A loop phenylalanine gives this site its character: it offers a binder a flat aromatic face right beside a helix lined with acidic side chains. It belongs to a bacterial Smr/MutS family protein, and the sequence below may be just one domain of it. The binder is a nanobody. Structures and binding outcomes alike are computed here; none of them has been measured at the bench.

Target sequence: MITEPIAADDDALPDDALPLATELDLHHFLPRECADVVAEYVRAAQEAGMSVVRIIHGKGTGALRRTVHAVLERHPAVRAYRLADDRSGWGATLVELLPA
Starting nanobody: QVQLVESGGGLVQAGGSLRLSCAASGRIFSSTIIGWFRQAPGKEREFVAAILWSRGITYYADSVKGRFTISRDNAKNTVYLQMNSLKPEDTAVYYCAAFAIGISPEDVGDLAYWGQGTQVTVSS

Computed backbone of the complex, before any changes:
């Protein structure tokens, strides 16, 4: 699992840049806000030079998963996405990003 | 780099209200989250509320939902925390922090710029 921010790109970061995590956990956000949050995170991750990120949306009814996938399907920074491999059904989506 | 200065703390009776301010100077990126954290003596620092700068999207710790409201004023580069229905357990030093979208409040630590804090004391 990628658990550390990609602050390992320290050589590329300006002095005032904040490290960006390679993983976004949506549980803090209201469901109606998640589409905007995902879109903003994916754009920021692409600008930070990331190749793969992980979006945690939970298993639930699948409604949040479908919201996330709808955003990723139309997002210009997304090369591909797929559910993370998990035997009991999935709470996360892996996202492959195009270069900025 | 961003610098954060908190103000508005003080002594208030239970059931009262306070508004904290977090004035940011320097550059704030659109993907920045500004959040409030608090630490009571002998306890670990805990998340209170946060706002995504670009979109004004807010989120809160369960313990403060319905009582606290976070907001921003882009013209003044300032974030506010309106604290209503205050309880003695809200007594703490309140810190403002800036961190990138994607970093969970539980993991912020050294990944953020921090203010110096403002004391809030709620008496019974």
């Amino acid at each position: 699992m990628i658990t550390e921010p990609i602050a390992a790109d320290d050589d590329a970061l300006p002095d005032d840049a904040l490290p960006l995590a390679t993983e976004l956990d949506l549980h803090h956000f209201l469901p109606r806000e998640c589409a905007d949050v995902v879109a903003e995170y994916v754009r920021a991750a692409q600008e930070a030079g990331m190749s793969v990120v992980r979006i945690i949306h939970g298993k639930g009814t699948g409604a949040l998963r479908r919201t996330v996938h709808a955003v990723l399907e139309r997002h210009p920074a997304v090369r591909a996405y797929r559910l993370a491999d998990d035997r009991s059904g999935w709470g996360a989506t892996l996202v492959e990003l195009l270069p900025a | 780099q961003v610098q954060l200065v908190e103000s508005g703390g003080g002594l208030v009776q239970a059931g009262g209200s306070l508004r904290l301010s977090c004035a940011a100077s320097g550059r704030i990126f659109s993907s920045t989250i500004i959040g409030w954290f608090r630490q009571a003596p002998g306890k670990e620092r805990e998340f209170v509320a946060a706002i995504l700068w670009s979109r004004g999207i807010t989120y809160y710790a369960d313990s403060v939902k319905g009582r606290f409201t976070i907001s921003r004023d882009n013209a003044k580069n300032t974030v506010y925390l309106q604290m209503n229905s205050l309880k003695p357990e809200d007594t703490a030093v309140y810190y403002c922090a800036a961190f990138a979208i994607g970093i969970s409040p539980e993991d912020v630590g050294d990944l953020a710029y921090w203010g110096q804090g403002t004391q809030v004391t709620v008496s019974s």

That phenylalanine is the target's Phe29, not to be confused with the nanobody's own Phe29 in CDR1. In the starting model, the nanobody's Ile57 and Tyr59, both in CDR2, pack against it. Next door, Arg55 forms salt bridges with the target's Asp36 and Glu40 on the helix, while CDR3 reaches the loop around the target's Leu18 and Leu20. Each mutation below is made on the best design so far.

## Trial 1: p.Ala100Val

The mutation p.Ala100Val, in CDR3, makes predicted affinity fall sharply, so the starting design stays the best design so far. Ala100 packs against the target's Leu18 and Leu20. With valine, the model can't settle on a trustworthy placement, so there are no new contacts to compare. Valine is just as nonpolar but bulkier, so a likely reading is that there is little spare room here.

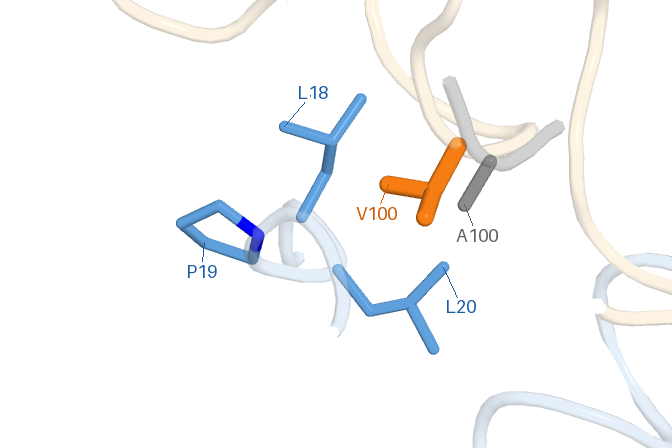
Close-up of p.Ala100Val near the target's Leu18, Pro19 and Leu20, with the old side chain in gray, the new one in orange and the target's residues in blue. The close-ups each come from a single predicted structure, whose polar contacts are dashed; the text follows the consensus of the predictions, so the two can differ.

## Trial 2: p.Ala98Ser and p.Ile103Val

Two CDR3 mutations go in together, p.Ala98Ser and p.Ile103Val, and predicted affinity holds steady. Neither is carried forward. Residue 98 only grazes the target's Leu18, and residue 103 only grazes Pro19 and Ala21, before and after. Elsewhere, the nanobody's Thr32 loses its packing on Leu18 and Leu111 loses its packing on Pro19. Both swaps are modest in size and happen where contact is slight, which may be why so little changes.

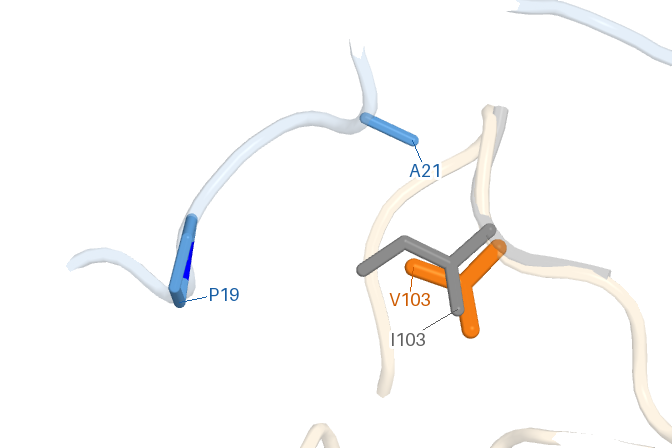
Close-up of p.Ile103Val near the target's Pro19 and Ala21.

## Trial 3: p.Tyr113His

With p.Tyr113His, near the end of CDR3, predicted affinity is essentially unchanged, and the best design so far keeps its tyrosine. The tyrosine side chain hydrogen-bonds to the backbone of the target's Asp15 and packs on Leu18. Histidine keeps the Leu18 packing but loses the hydrogen bond. That bond therefore seems to contribute little to the prediction.

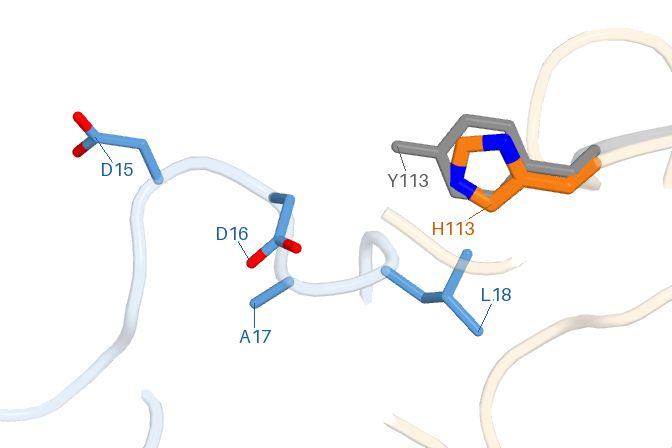
Close-up of p.Tyr113His near the target's Asp15, Asp16, Ala17 and Leu18.

## Trial 4: p.Ser54Leu

Take p.Ser54Leu, in CDR2: predicted affinity rises, and the mutation is carried forward. Ser54 hydrogen-bonds to the target's Glu40. Leu54 gives that up and packs against Asp36 and Glu40 instead. Around it, the nanobody's Ser31 gains packing on Glu40 and a hydrogen bond to it from its own backbone, and Arg55 now packs on Asp36. There are losses too: Ser30 lets go of the target's Arg43, and Ile57 no longer packs on Val37. The larger side chain probably helps by covering more of the helix, even though the residues it covers are acidic.

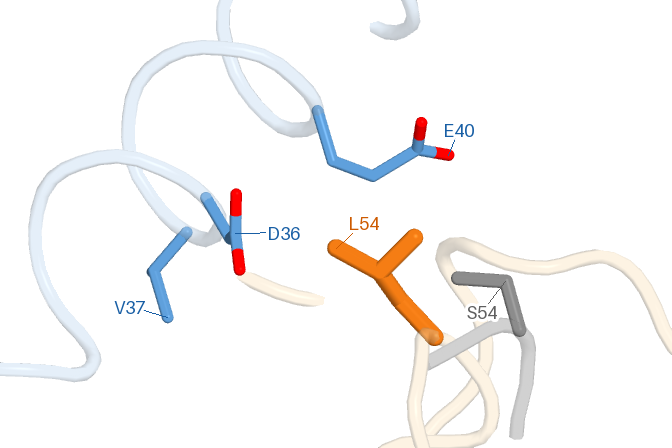
Close-up of p.Ser54Leu near the target's Asp36, Val37 and Glu40.

## Trial 5: p.Phe99Val

The CDR3 mutation p.Phe99Val sends predicted affinity down sharply, and it is dropped. Phe99 has only a glancing contact with the target's Leu18, and the valine version yields no placement the model trusts. So slight a contact doesn't explain so large a fall. Valine is smaller and lacks the ring, so Phe99 may matter more to the shape of the loop than to the target directly, but the contacts can't confirm that.

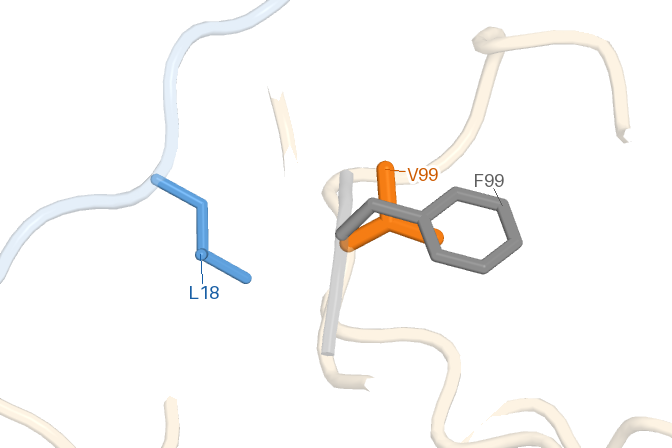
Close-up of p.Phe99Val near the target's Leu18.

## Trial 6: p.Arg55Trp

Replacing the CDR2 arginine, p.Arg55Trp, causes a large drop in predicted affinity. The best design so far keeps Arg55, which packs on the target's Asp36 and forms a salt bridge with it. The tryptophan version has no reliable modelled placement. The likely reason is charge: tryptophan is big and aromatic, but it has no positive charge to offer an acidic patch.

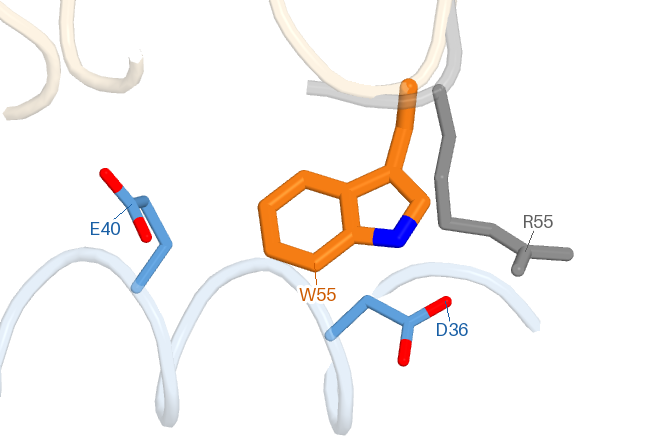
Close-up of p.Arg55Trp, with the variant laid onto the earlier design's pose, near the target's Asp36 and Glu40.

## Trial 7: p.Phe29Ser

In CDR1, p.Phe29Ser replaces the nanobody's own phenylalanine, and predicted affinity rises. Ser29 joins the best design so far. Neither the phenylalanine nor the serine has a lasting contact with the target, and no other contact is seen to shift. The contacts simply don't explain this gain. What can be said is that the prediction doesn't need a large aromatic side chain here.

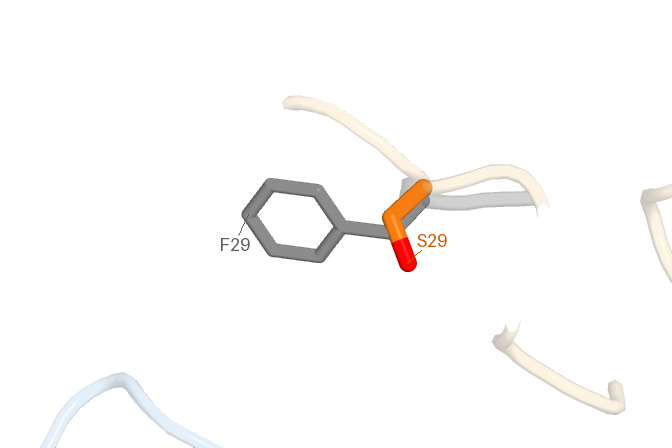
Close-up of p.Phe29Ser, where no target residue is close enough to be drawn.

## Trial 8: p.Phe99Ile and p.Glu106Asn

This pair of CDR3 mutations, p.Phe99Ile with p.Glu106Asn, makes predicted affinity fall sharply, and neither is kept. Residue 99 still only brushes the target's Leu18. The clearer change is at 106, where glutamate hydrogen-bonds to the target's His28 and asparagine makes no steady contact. Asparagine is shorter and uncharged, which may be why it fails to replace that bond. Still, the two mutations aren't separated, and p.Phe99Val was damaging on its own, so the blame can't be assigned.

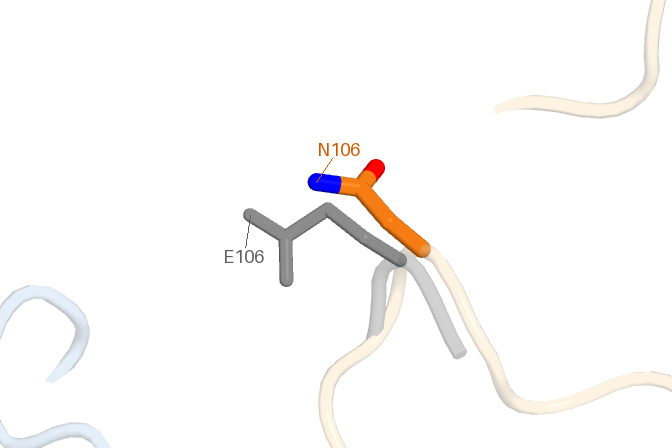
Close-up of p.Glu106Asn, with the old binder laid onto the new pose and no target residue close enough to be drawn.

## Trial 9: p.Ile101Tyr and p.Glu106Ser

Next come p.Ile101Tyr and p.Glu106Ser, again both in CDR3. Predicted affinity plunges, and the best design so far is unchanged. Ile101 packs on the target's Val37, Glu40 and Tyr41, while Glu106 hydrogen-bonds to His28. The double mutant has no placement solid enough to read, so the fate of those contacts is unknown. Tyrosine may be too bulky for the spot isoleucine fills, but serine at 106 could equally be at fault.

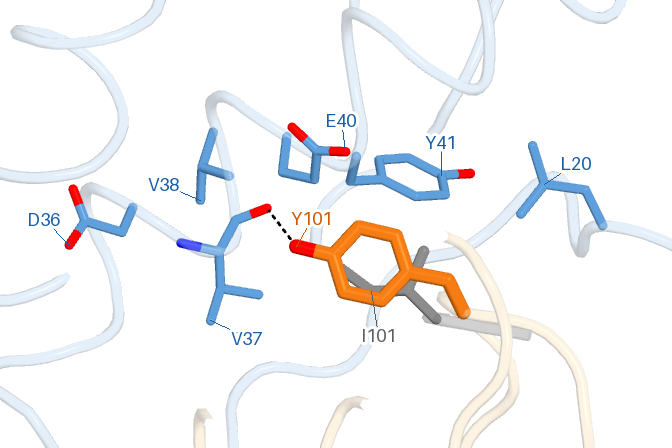
Close-up of p.Ile101Tyr near the target's Leu20, Asp36, Val37, Val38, Glu40 and Tyr41.

## Trial 10: p.Pro105Ala

For p.Pro105Ala, a single CDR3 mutation, the result is a steep fall in predicted affinity, and proline stays. Pro105 packs on the target's His28, and Ala105 has no steady contact with the target at all. Alanine is smaller and leaves less surface to press against the histidine, which plausibly accounts for at least part of the drop.

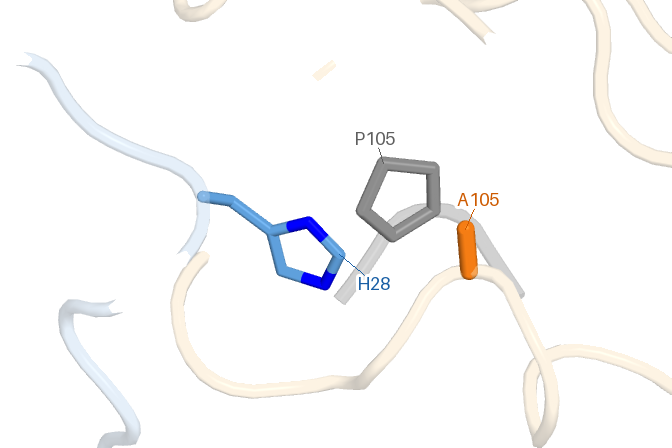
Close-up of p.Pro105Ala near the target's His28.

## Trial 11: p.Leu54Ile

Back in CDR2, p.Leu54Ile makes predicted affinity fall sharply, and Leu54 is retained. Leucine packs on the target's Asp36 and Glu40, but isoleucine only grazes Glu40. The nanobody's Ser31 also loses both its packing on Glu40 and its backbone hydrogen bond to it. Ser30 regains a hydrogen bond to the target's Arg43, which doesn't make up the difference. The two side chains are equally greasy and have the same number of atoms, so shape is the likelier issue: isoleucine branches closer to the backbone.

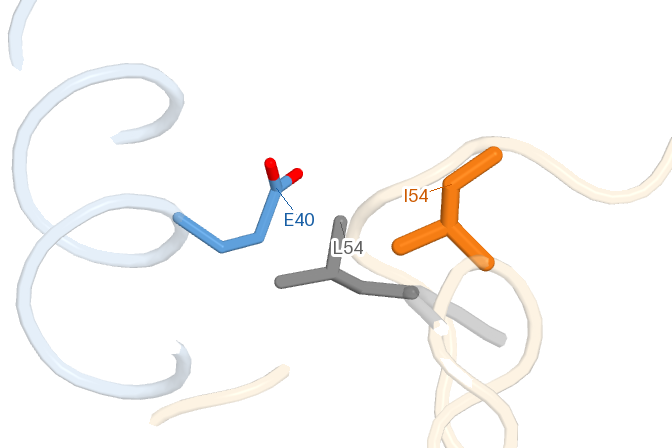
Close-up of p.Leu54Ile, with the old binder laid onto the new pose, near the target's Glu40.

## Trial 12: p.Ile57Phe

Also in CDR2, p.Ile57Phe makes predicted affinity rise, and Phe57 is carried forward. Ile57 packs on the target's Phe29 and Glu33. Phe57 keeps both and adds Asp36 and Val37, while the nanobody's Leu52 now packs on the target's Phe29 as well. A larger, aromatic side chain can cover more of this mixed surface and suits an aromatic neighbor, which probably explains the gain.

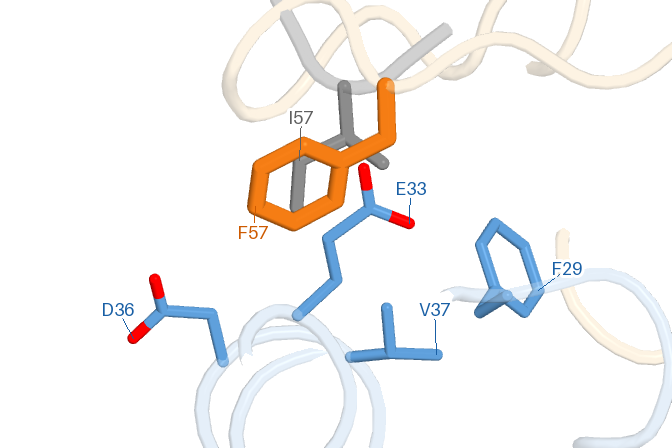
Close-up of p.Ile57Phe near the target's Phe29, Glu33, Asp36 and Val37.

## Trial 13: p.Ile33Thr and p.Tyr113Asp

One mutation in CDR1, p.Ile33Thr, is paired with one in CDR3, p.Tyr113Asp. Together they make predicted affinity rise, and both are carried forward. Residue 33 has no steady contact with the target either way, and residue 113 merely grazes Leu18 before and after. The one visible gain is at the nanobody's first residue, Gln1, which now packs on the target's Asp16. That is thin evidence for an explanation, and nothing here shows which mutation helps.

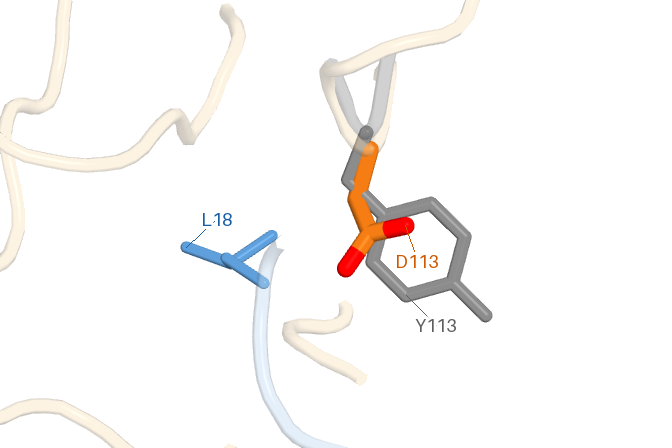
Close-up of p.Tyr113Asp near the target's Leu18.

## Trial 14: p.Leu54Ser

The mutation p.Leu54Ser puts the original serine back, now among different neighbors, and predicted affinity drops steeply. Leu54 stays. Its packing on the target's Asp36 and Glu40 disappears, and Ser54 makes no steady contact, not even the hydrogen bond to Glu40 it had at the start. Ser31 stops packing on Glu40, Leu52 on Phe29 and Ile103 on Ala21; only Ser30 gains, with a hydrogen bond to Arg43. Serine is probably too small to cover what leucine covers.

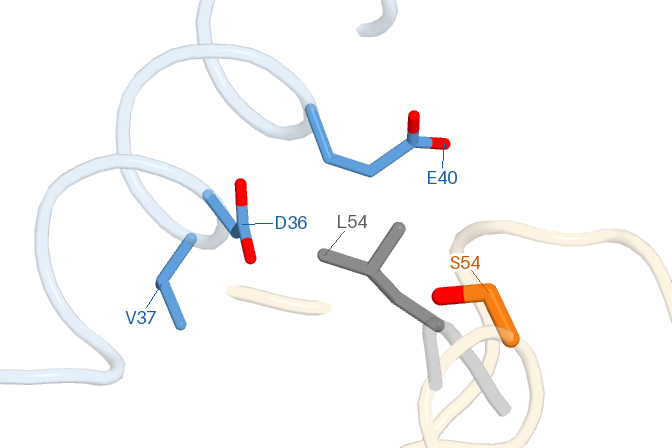
Close-up of p.Leu54Ser near the target's Asp36, Val37 and Glu40.

## Trial 15: p.Ser31Tyr

When CDR1 takes p.Ser31Tyr, predicted affinity falls, though less drastically than in the steepest drops, and serine is kept. Ser31 packs on the target's Glu40 and hydrogen-bonds to it through its backbone. Tyr31 loses both and packs on Ala44 instead. Tyrosine's bulk likely prevents the close approach that serine allows.

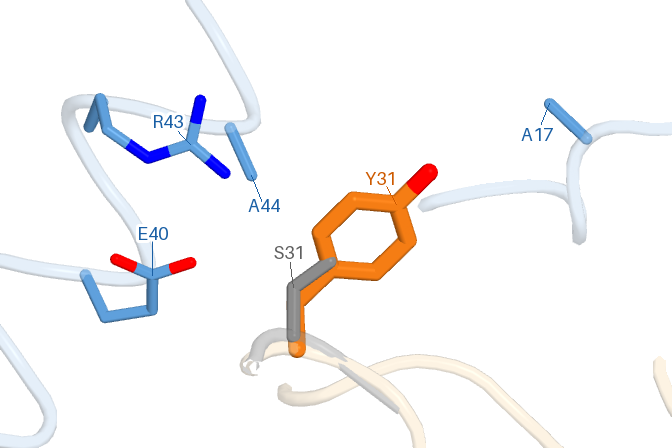
Close-up of p.Ser31Tyr near the target's Ala17, Glu40, Arg43 and Ala44.

## Trial 16: p.Ser31Asn and p.Ala100Ile

Here p.Ser31Asn in CDR1 is combined with p.Ala100Ile in CDR3, and predicted affinity falls sharply. Neither is adopted. Ser31 has its two contacts with the target's Glu40, and Ala100 packs on Leu20. No dependable placement emerges for the double mutant. Both replacements are larger than the originals, and crowding at 100 would agree with the result for p.Ala100Val, but the share due to each mutation stays open.

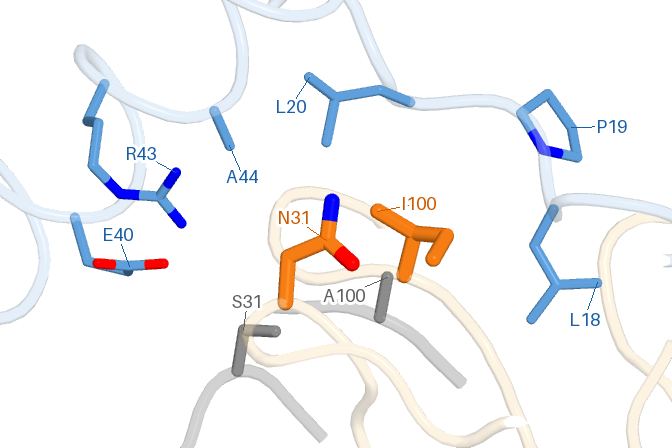
Close-up of p.Ser31Asn and p.Ala100Ile near the target's Leu18, Pro19, Leu20, Glu40, Arg43 and Ala44.

## Trial 17: p.Tyr59Lys and p.Asp113Arg

The last pair is p.Tyr59Lys in CDR2 and p.Asp113Arg in CDR3. Predicted affinity stays level, and neither mutation is carried forward. Tyr59 packs on the target's His28 and Phe29; Lys59 hydrogen-bonds to His28 instead. Arg113 packs on Leu18, where Asp113 only grazes it. Thr32 also gains packing on Leu18, and Ser104 a hydrogen bond to His28. Against that, Leu52 and Phe57 lose the target's Phe29, and Pro105 loses His28. Gains and losses appear to offset each other.

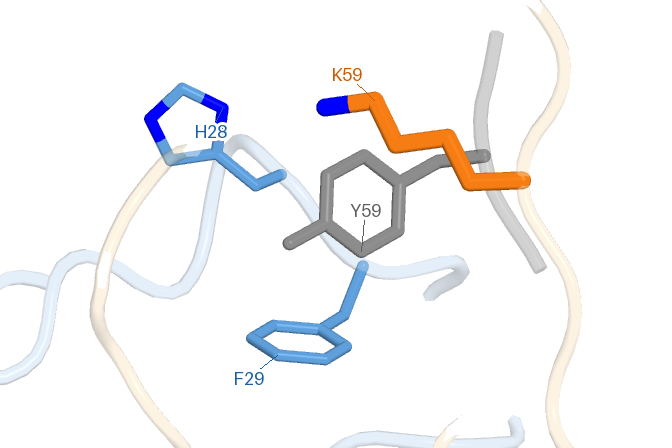
Close-up of p.Tyr59Lys near the target's His28 and Phe29.

## What this target wants from a binder

The overall best is the design from trial 13, carrying p.Phe29Ser, p.Ile33Thr, p.Ser54Leu, p.Ile57Phe and p.Tyr113Asp. Its predicted affinity is far above that of the start, and its modelled interface is confident.

Final nanobody: QVQLVESGGGLVQAGGSLRLSCAASGRISSSTTIGWFRQAPGKEREFVAAILWLRGFTYYADSVKGRFTISRDNAKNTVYLQMNSLKPEDTAVYYCAAFAIGISPEDVGDLADWGQGTQVTVSS

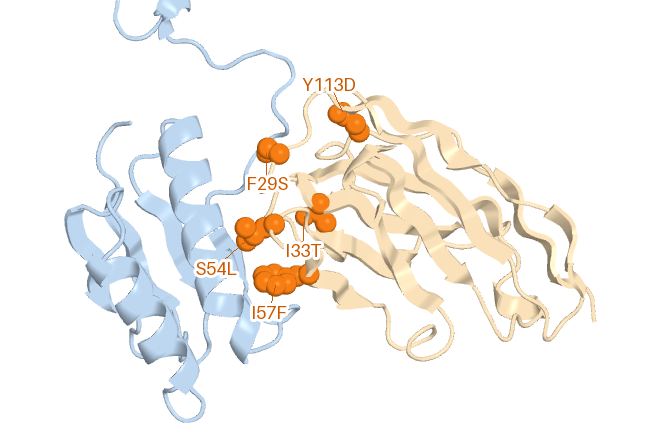
The whole final complex, with the target in pale blue, the binder in pale orange and the side chains that differ from the start as orange spheres.

The predictions favor a CDR2 that covers the acidic helix and the neighboring Phe29 together. Position 55 wants a positive charge facing the target's Asp36; an uncharged aromatic fares badly. Position 54 wants leucine specifically, since both serine and isoleucine lose badly to it. Position 57 favors a broad aromatic over isoleucine. Tyr59 fits well against His28 and Phe29, though lysine may be tolerated, having been tried only alongside another mutation.

In CDR1, a small serine at 31 suits the approach to Glu40, and tyrosine is worth avoiding; asparagine is unresolved. In CDR3, keep position 100 small, as valine alone is enough to do harm. Keep Phe99 and Pro105 too, with a caveat: Phe99 barely meets the target, and Pro105's packing on His28 can vanish without a net loss when other contacts shift. Ile101 and Glu106 are best left alone, but on weaker evidence, because their mutations were only tested in combinations, and Glu106 makes no listed contact in the final model.

Position 113 looks forgiving, and modest changes at 98 and 103 seem neutral. The gain from serine at 29 is real in the prediction but unexplained by contacts, as is the joint gain from 33 and 113. Those are good reminders that counting on visible contacts alone would miss part of what the predictions reward.